# Mutating a minibinder against a bacterial N-acetyltransferase domain

The target, a bacterial N-acetyltransferase domain-containing protein: MSDIQVRFATLQDAPAVAALHVSACRAAYEGQVPDAHWDATPMPKRVSFWKEAIEYGEPQVMVAVEGKDIVGFVGFDRSRDPKSKNTTGEIWAIYAAPDRIGQGIGLALWDAAREGLEDEDCTDVTVWLPLLHERTLRFHDLAGFKREMNTARTVPLGGVKVEEVRLKRKLG

The starting 65-residue minibinder: MNVAEIKAAIDNSADFDEAAAIFKEARDTQRGGVESGKVDEESDAQFMDVVKYYFRFMWENYFRQ

Backbone model:
Amino acid sequence: MSDIQVRFATLQDAPAVAALHVSACRAAYEGQVPDAHWDATPMPKRVSFWKEAIEYGEPQVMVAVEGKDIVGFVGFDRSRDPKSKNTTGEIWAIYAAPDRIGQGIGLALWDAAREGLEDEDCTDVTVWLPLLHERTLRFHDLAGFKREMNTARTVPLGGVKVEEVRLKRKLG
Amino acid sequence: MNVAEIKAAIDNSADFDEAAAIFKEARDTQRGGVESGKVDEESDAQFMDVVKYYFRFMWENYFRQ
Repeated sequence: MSDIQVRFATLQDAPAVAALHVSACRAAYEGQVPDAHWDATPMPKRVSFWKEAIEYGEPQVMVAVEGKDIVGFVGFDRSRDPKSKNTTGEIWAIYAAPDRIGQGIGLALWDAAREGLEDEDCTDVTVWLPLLHERTLRFHDLAGFKREMNTARTVPLGGVKVEEVRLKRKLG
Repeated sequence: MNVAEIKAAIDNSADFDEAAAIFKEARDTQRGGVESGKVDEESDAQFMDVVKYYFRFMWENYFRQ
């Protein structure tokens, strides 16, 4: 039905990526993290950050596009975790637009990020996910990730504590 | 200011604006060195370390999923 294309982000995509990222986070943490947290960094600052991130490639960013609309994005790079091998990748973020969930956008983004990491000779990939986000955990389980329960940790977010765990998948 | 001092300043920043200003100052210093011909391989590597540190910090503190 939909023709979704995945490509590297350009600087012109930064406003759309910024808007999608904050709206997806706000929706995912609704009822847990107050709106004041998301509002503390207003859109112009978010756009400026994403322009610089895209310019420096930190992380690498790909967008899912339908026509001219950005309907999702993925940020990926080498792992940010301490003691990681140089061959370990990481999904920093993977989001579809909230009104487009279940339309294969997440899978298309994952496939592109996996290929990008494999092209850079990564042999495995990790992602940190909140334990309360069951749909996201299930998506990654179906994509072949396994939870590393010894990594479970509590992190602060917007004045509350969120528990998260790392998932890992072999590549290649 | 050396890499360790810049990273510590970023870590101790009070908010988004302060962290961004610290990074902007480091970036402007690096660009000033490029324009004057004072940049060498060690200086470039040190700046890239600051860049990677800054974006990881901003992600974890302001953009974490």

The site on the target included an aromatic-rich patch (H21, F49, W50, Y56, W92) and charged residues such as K45, R46, E52, E58 and E164. All structures and effects described here were computed from models of the interface, not measured. Each candidate was compared with its parent, the best design up to that point.

## 1. F23R

Predicted affinity fell with F23R. In the parent, F23 on the binder's second helix rested against target Y56, whereas the arginine variant could not be placed reliably. A flexible, charged side chain was probably a poor substitute for that aromatic contact.

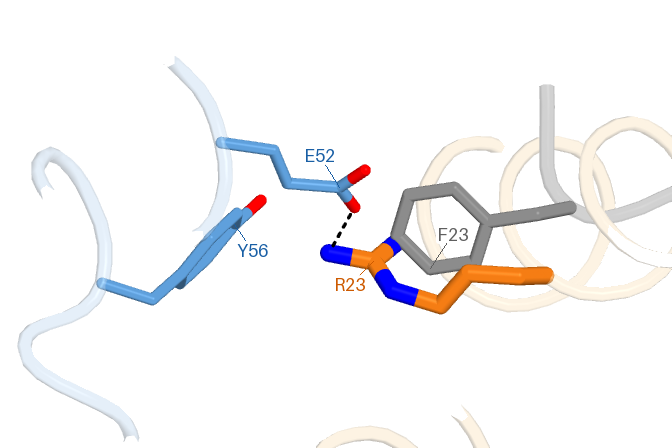
F23R near target E52 and Y56, with the old side chain gray, the new one orange and target residues blue. Throughout, dashed lines are the polar contacts of just the one model drawn; the discussion ignores those that don't recur across predictions.

## 2. R64Y

R64Y scored below the parent. R64, in the binder's tail, had formed a salt bridge with target E164 and touched V155, despite lying near the target's positive R153. Tyrosine gave no trustworthy binding geometry, suggesting that the charge pair was worth more than relief from the repulsion.

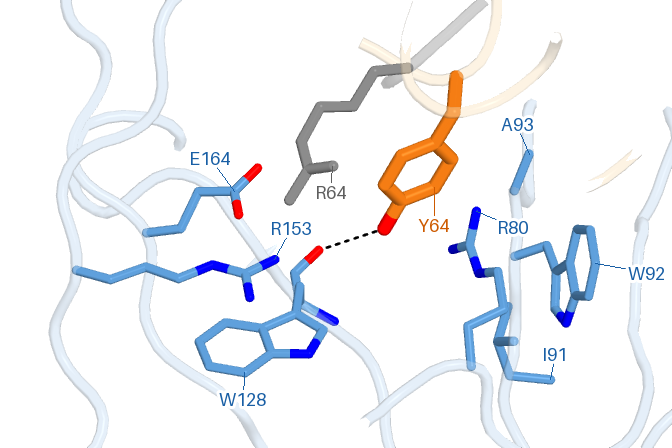
R64Y with target residues including W92, W128, R153 and E164.

## 3. W59L

The modelled interaction got weaker with W59L. The tryptophan, on the binder's third helix, had nestled against target H21, W50, W92 and A93. The leucine complex was too uncertain to interpret, but a smaller, nonaromatic side chain plausibly covered this broad patch less well.

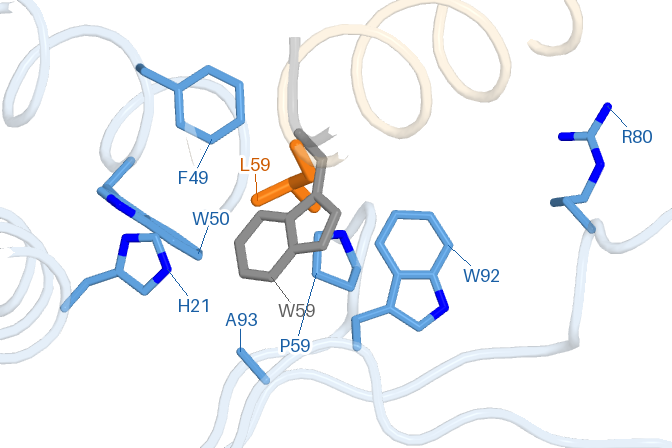
W59L among target H21, F49, W50, W92 and A93.

## 4. D17A

D17A was expected to reduce affinity, so the starting design remained the parent. Binder D17 had paired with target K45, a salt bridge that alanine cannot make. Its loss was the likely cause, although the mutant's placement was unresolved.

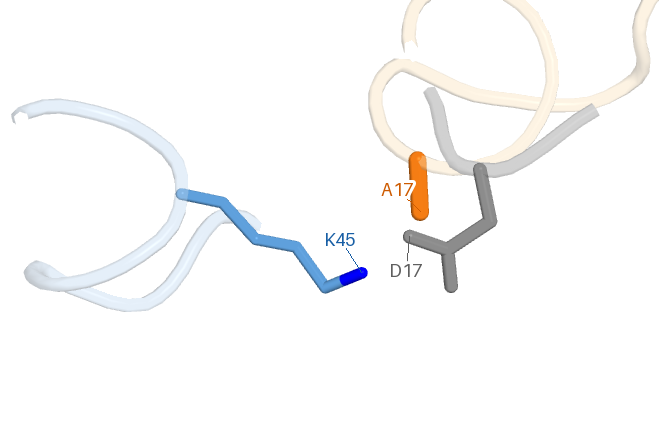
D17A beside target K45.

## 5. Q65H

With Q65H, predicted affinity rose sharply, and this candidate became the parent. The binder's terminal glutamine had hydrogen-bonded to the backbone of target W92 and W128, touched Y95 and bonded to Y29 through its own backbone. Histidine also hydrogen-bonded to target Y29, but lay against Y29, W38 and L157.

A ring capable of both packing and hydrogen bonding may have suited these neighbours. Other contacts shifted too: binder R64 gained a backbone hydrogen bond to target H21, and binder R27 lost its salt bridge with target E52. The benefit may therefore have involved a wider rearrangement.

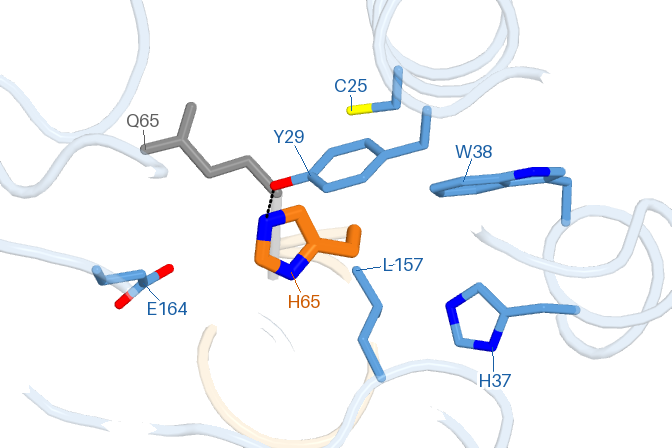
Q65H near target Y29, W38 and L157, with the old binder laid onto the new pose.

## 6. F63I

F63I scored above the parent and was carried forward. Phenylalanine had contacted target T41, K45, R46 and F49, with a backbone hydrogen bond to H21. Isoleucine sat against target R46, F49 and W50, and its backbone bonded to R46.

The compact, branched side chain perhaps let the helix settle better. Binder R27 and R31 gained salt bridges with target E52 and E55, respectively, and binder Y62 gained a backbone hydrogen bond to target T41. In exchange, binder H65 stopped packing against target Y29 and W38, and binder R64 lost its bond to target H21.

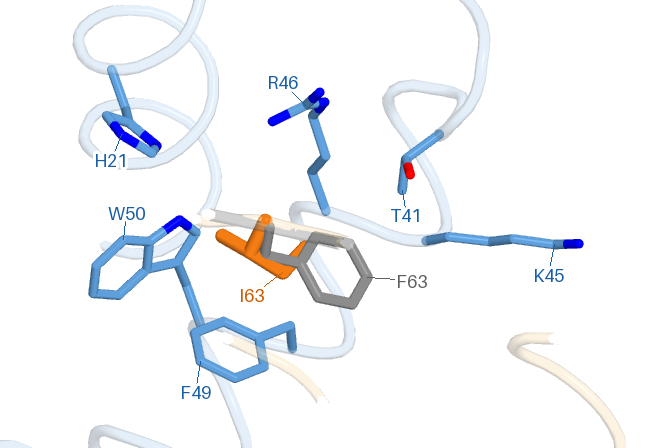
F63I with target H21, T41, K45, R46, F49 and W50.

## 7. V51Q+W59V

V51Q+W59V made the modelled interaction much weaker. Binder Q51 kept valine's contact with target Y56 and added a hydrogen bond to E58. Binder V59 reached only target F49 and W92, giving up H21, W50 and A93. That lost packing was the likelier culprit, though the mutations were not separated.

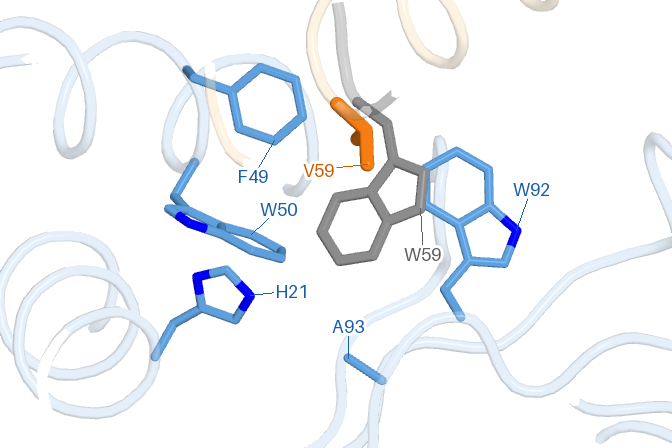
W59V among target H21, F49, W50, W92 and A93.

## 8. R31P+I63V

R31P+I63V left predicted affinity about level, and the parent was retained. Proline removed the salt bridge to target E55, and binder R27 lost its link to target E52. Binder V63 no longer packed against target R46 but kept the backbone bond to it, along with contacts to F49 and W50. Those two salt bridges apparently contributed little here.

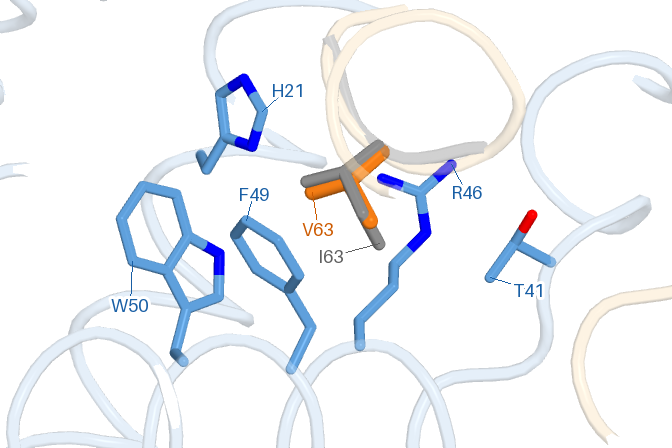
I63V near target R46, F49 and W50.

## 9. F55L+R56Y

F55L+R56Y scored much like the parent and was not adopted. Binder L55 preserved phenylalanine's contacts with target F49, E52, Y56 and E58, missing only A53. At binder position 56, tyrosine stayed against target W92 and traded the E90 salt bridge for contact with R80. Either both mutations were tolerated or their effects cancelled.

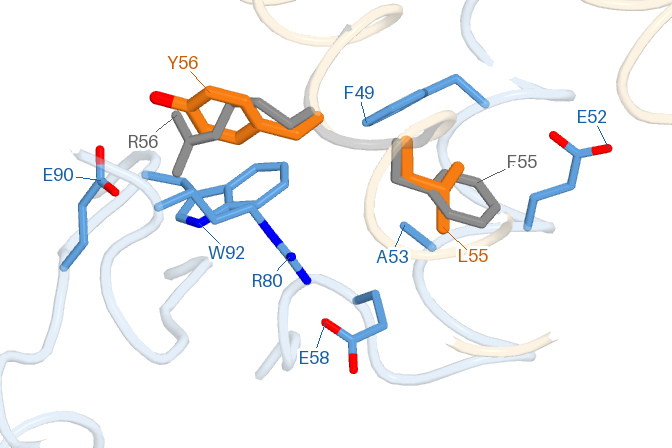
F55L+R56Y with target residues including F49, A53, R80, E90 and W92.

## 10. R31K+W59F

The modelled interaction barely changed with R31K+W59F, so the parent stayed. Binder K31 did not maintain arginine's salt bridge to target E55. Binder F59 lost target H21 and A93 but still met F49, W50 and W92, suggesting that a smaller aromatic ring could serve. In the binder's tail, R64 gained a hydrogen bond to the backbone of target W128, while H65 lost its backbone bond to target H37.

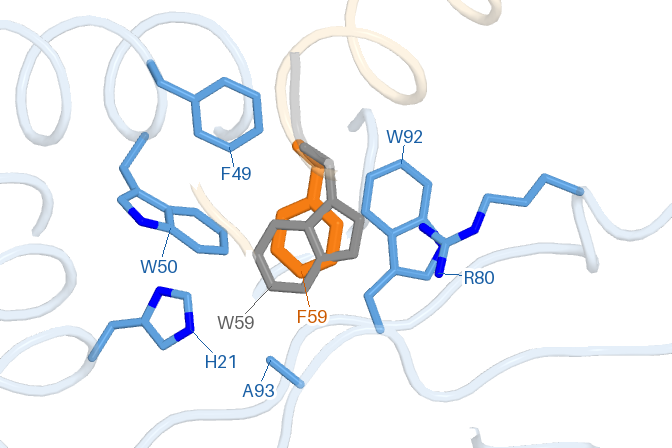
W59F among target H21, F49, W50, W92 and A93.

## 11. W59L

On the current parent, W59L caused a large fall in predicted affinity. Leucine lost target H21 and A93 and kept F49, W50 and W92, just as phenylalanine had, so the contact partners alone did not explain the difference. A flat ring may have fitted those aromatic residues better, although the phenylalanine candidate also carried R31K.

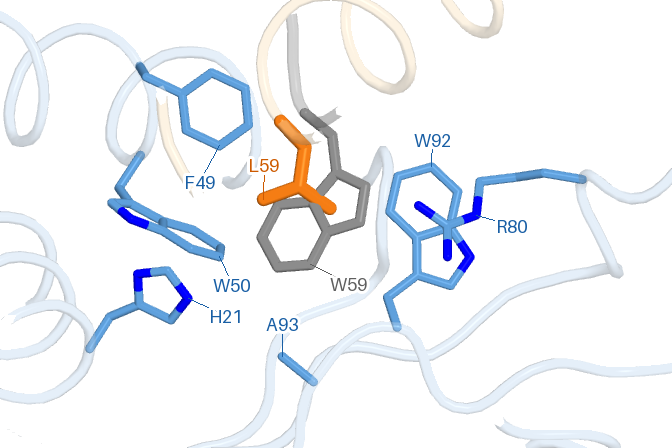
W59L with target H21, F49, W50, R80, W92 and A93.

## 12. F16E+R56F

F16E+R56F was expected to reduce affinity. Glutamate at binder position 16 lost the contact with target T41 and touched K45 without forming a salt bridge. Binder F56 gave up the pairing with target E90 and lay against R80 and W92. Tyrosine had made the same trade in candidate 9 without a net penalty, which pointed tentatively to F16E.

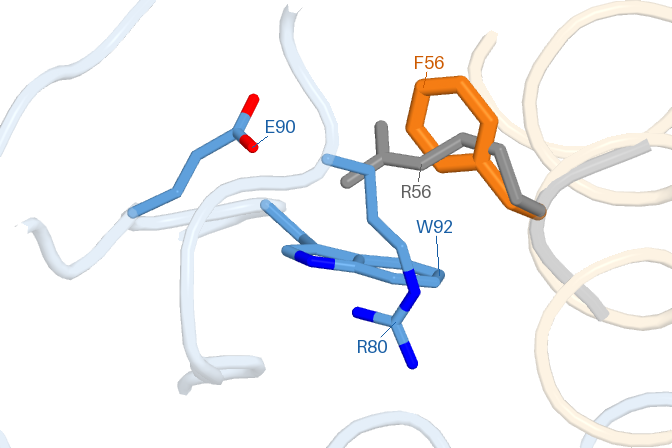
R56F beside target R80, E90 and W92.

## 13. Y62S+H65F

Y62S+H65F scored below the parent. Serine preserved the backbone hydrogen bond to target T41. Binder F65 packed against target Y29, W38, V155 and L157 and made a backbone bond to R46, but histidine's bonds to target H37 and E164 disappeared. Extra packing may not have repaid the lost polar contacts, though removing the tyrosine could also have mattered.

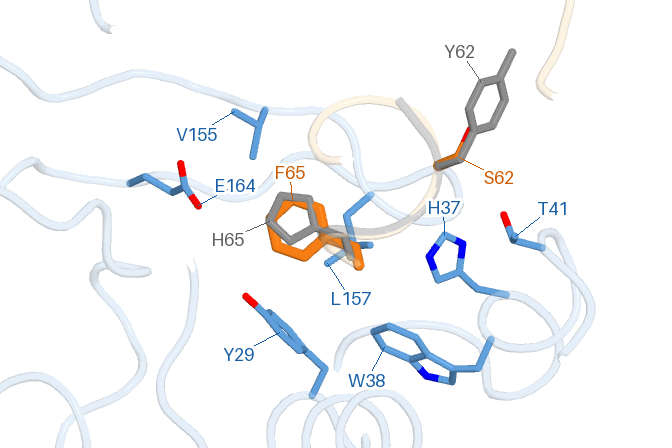
Y62S+H65F with target Y29, H37, W38, T41, V155, L157 and E164.

## 14. W59I

Predicted affinity dropped steeply with W59I. Tryptophan had spanned target H21, F49, W50, W92 and A93, while isoleucine yielded no dependable model of the complex. Together with the leucine and valine results, this suggested that hydrophobicity alone was insufficient at binder position 59.

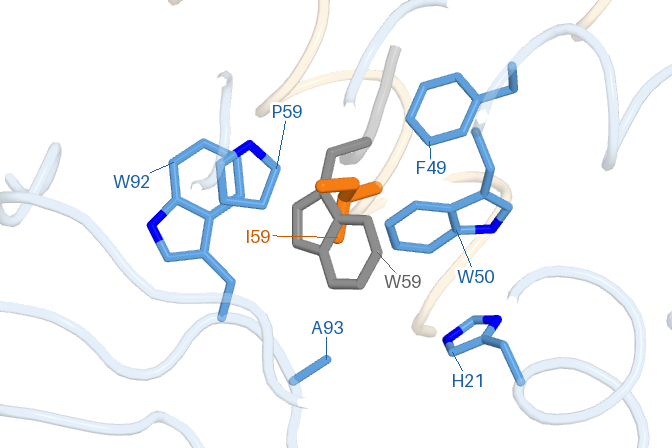
W59I among target H21, F49, W50, W92 and A93.

## 15. R31E

R31E had little effect on predicted affinity and was not kept. The salt bridge to target E55 vanished, and glutamate found no lasting partner. Since even charge reversal was tolerated, that bridge was probably dispensable, as solvent-exposed charge pairs often are.

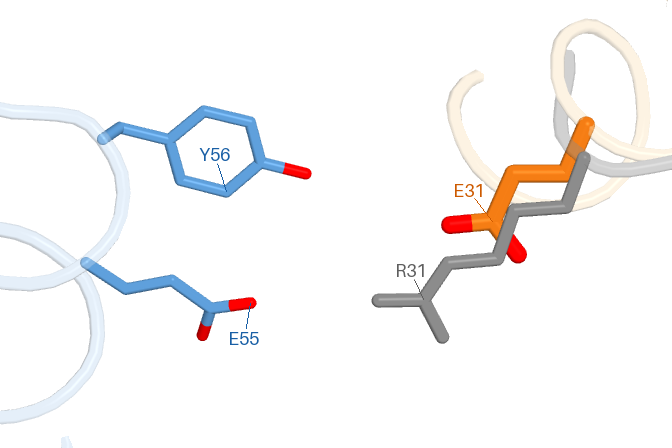
R31E near target E55 and Y56.

## 16. G33L+F55M

G33L+F55M was expected to enhance affinity and became the parent. Binder M55 kept phenylalanine's contacts with target F49, E52, A53 and E58 but let go of Y56. Neither glycine nor leucine at binder position 33 consistently touched the target. Flexible methionine may have fitted more comfortably, or replacing glycine may have steadied the second helix. Neither mutation was tested alone.

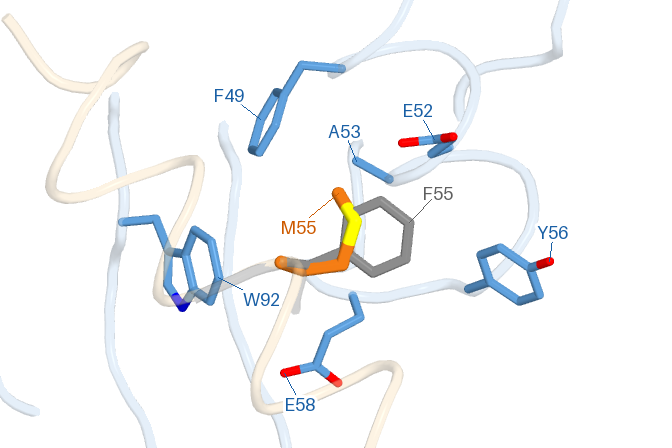
F55M with target F49, E52, A53, Y56, E58 and W92.

## 17. Y54R+Y62L

The modelled interaction became far weaker with Y54R+Y62L. Binder Y54 had only grazed target E52, and arginine formed a salt bridge with it. However, binder R27 lost its own bridge to that residue, binder R56 lost its bridge to target E90, and binder R64 approached the positive target R80. Binder L62 touched target T41 without the earlier backbone hydrogen bond. The new charge pair seemingly could not offset these changes, but the blame could not be assigned to either mutation.

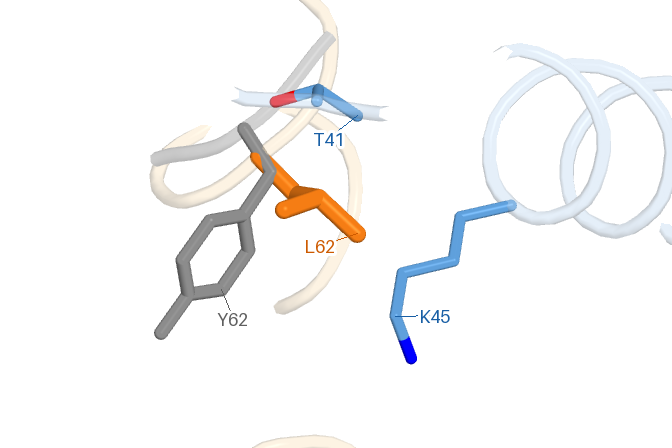
Y62L beside target T41 and K45.

## 18. I63V

I63V alone scored about level with the parent, which was retained. As before, valine lost isoleucine's packing against target R46 while keeping the backbone bond to it and the contacts with F49 and W50. Isoleucine's extra carbon evidently added little.

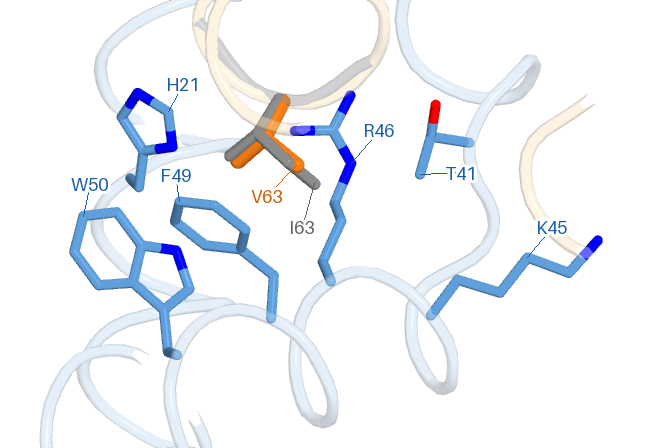
I63V with target H21, T41, K45, R46, F49 and W50.

## The best design and what the target wants

Candidate 16 was the best overall. It carried G33L+F55M+F63I+Q65H and scored far above the start, with a confidently predicted interface.

Its sequence: MNVAEIKAAIDNSADFDEAAAIFKEARDTQRGLVESGKVDEESDAQFMDVVKYYMRFMWENYIRH

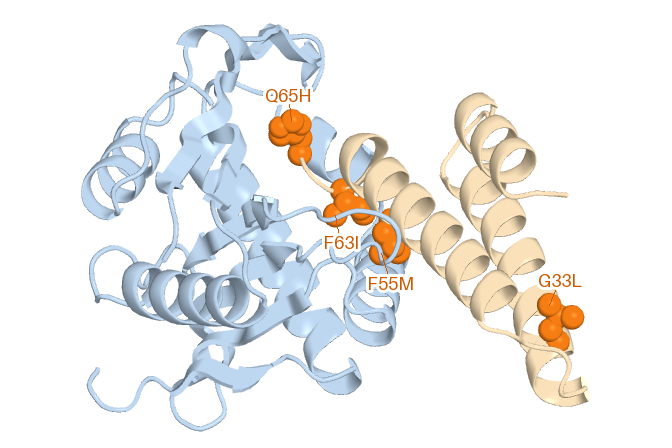
The final complex, with the target pale blue, the binder pale orange and side chains that differ from the start as orange spheres.

Above all, the predictions favored an aromatic residue at binder position 59, facing target F49, W50 and W92. Tryptophan was retained and phenylalanine was tolerated in a double mutant, while every candidate with leucine, isoleucine or valine there lost ground. Nearby, rings were unnecessary: binder position 63 suited isoleucine or valine, and position 55 suited methionine, at least alongside L33.

In the binder's tail, the models favored histidine at 65, which could both pack and hydrogen-bond, and arginine at 64, opposite target E164. On the second helix, they favored keeping binder F23 against target Y56 and binder D17 paired with target K45. Binder F16, Y54 and Y62 also looked worth preserving, though that evidence came only from double mutants. Binder position 31 was permissive. Overall, the predictions argued against adding a hydrogen bond or salt bridge at the expense of the central aromatic packing or the existing polar network.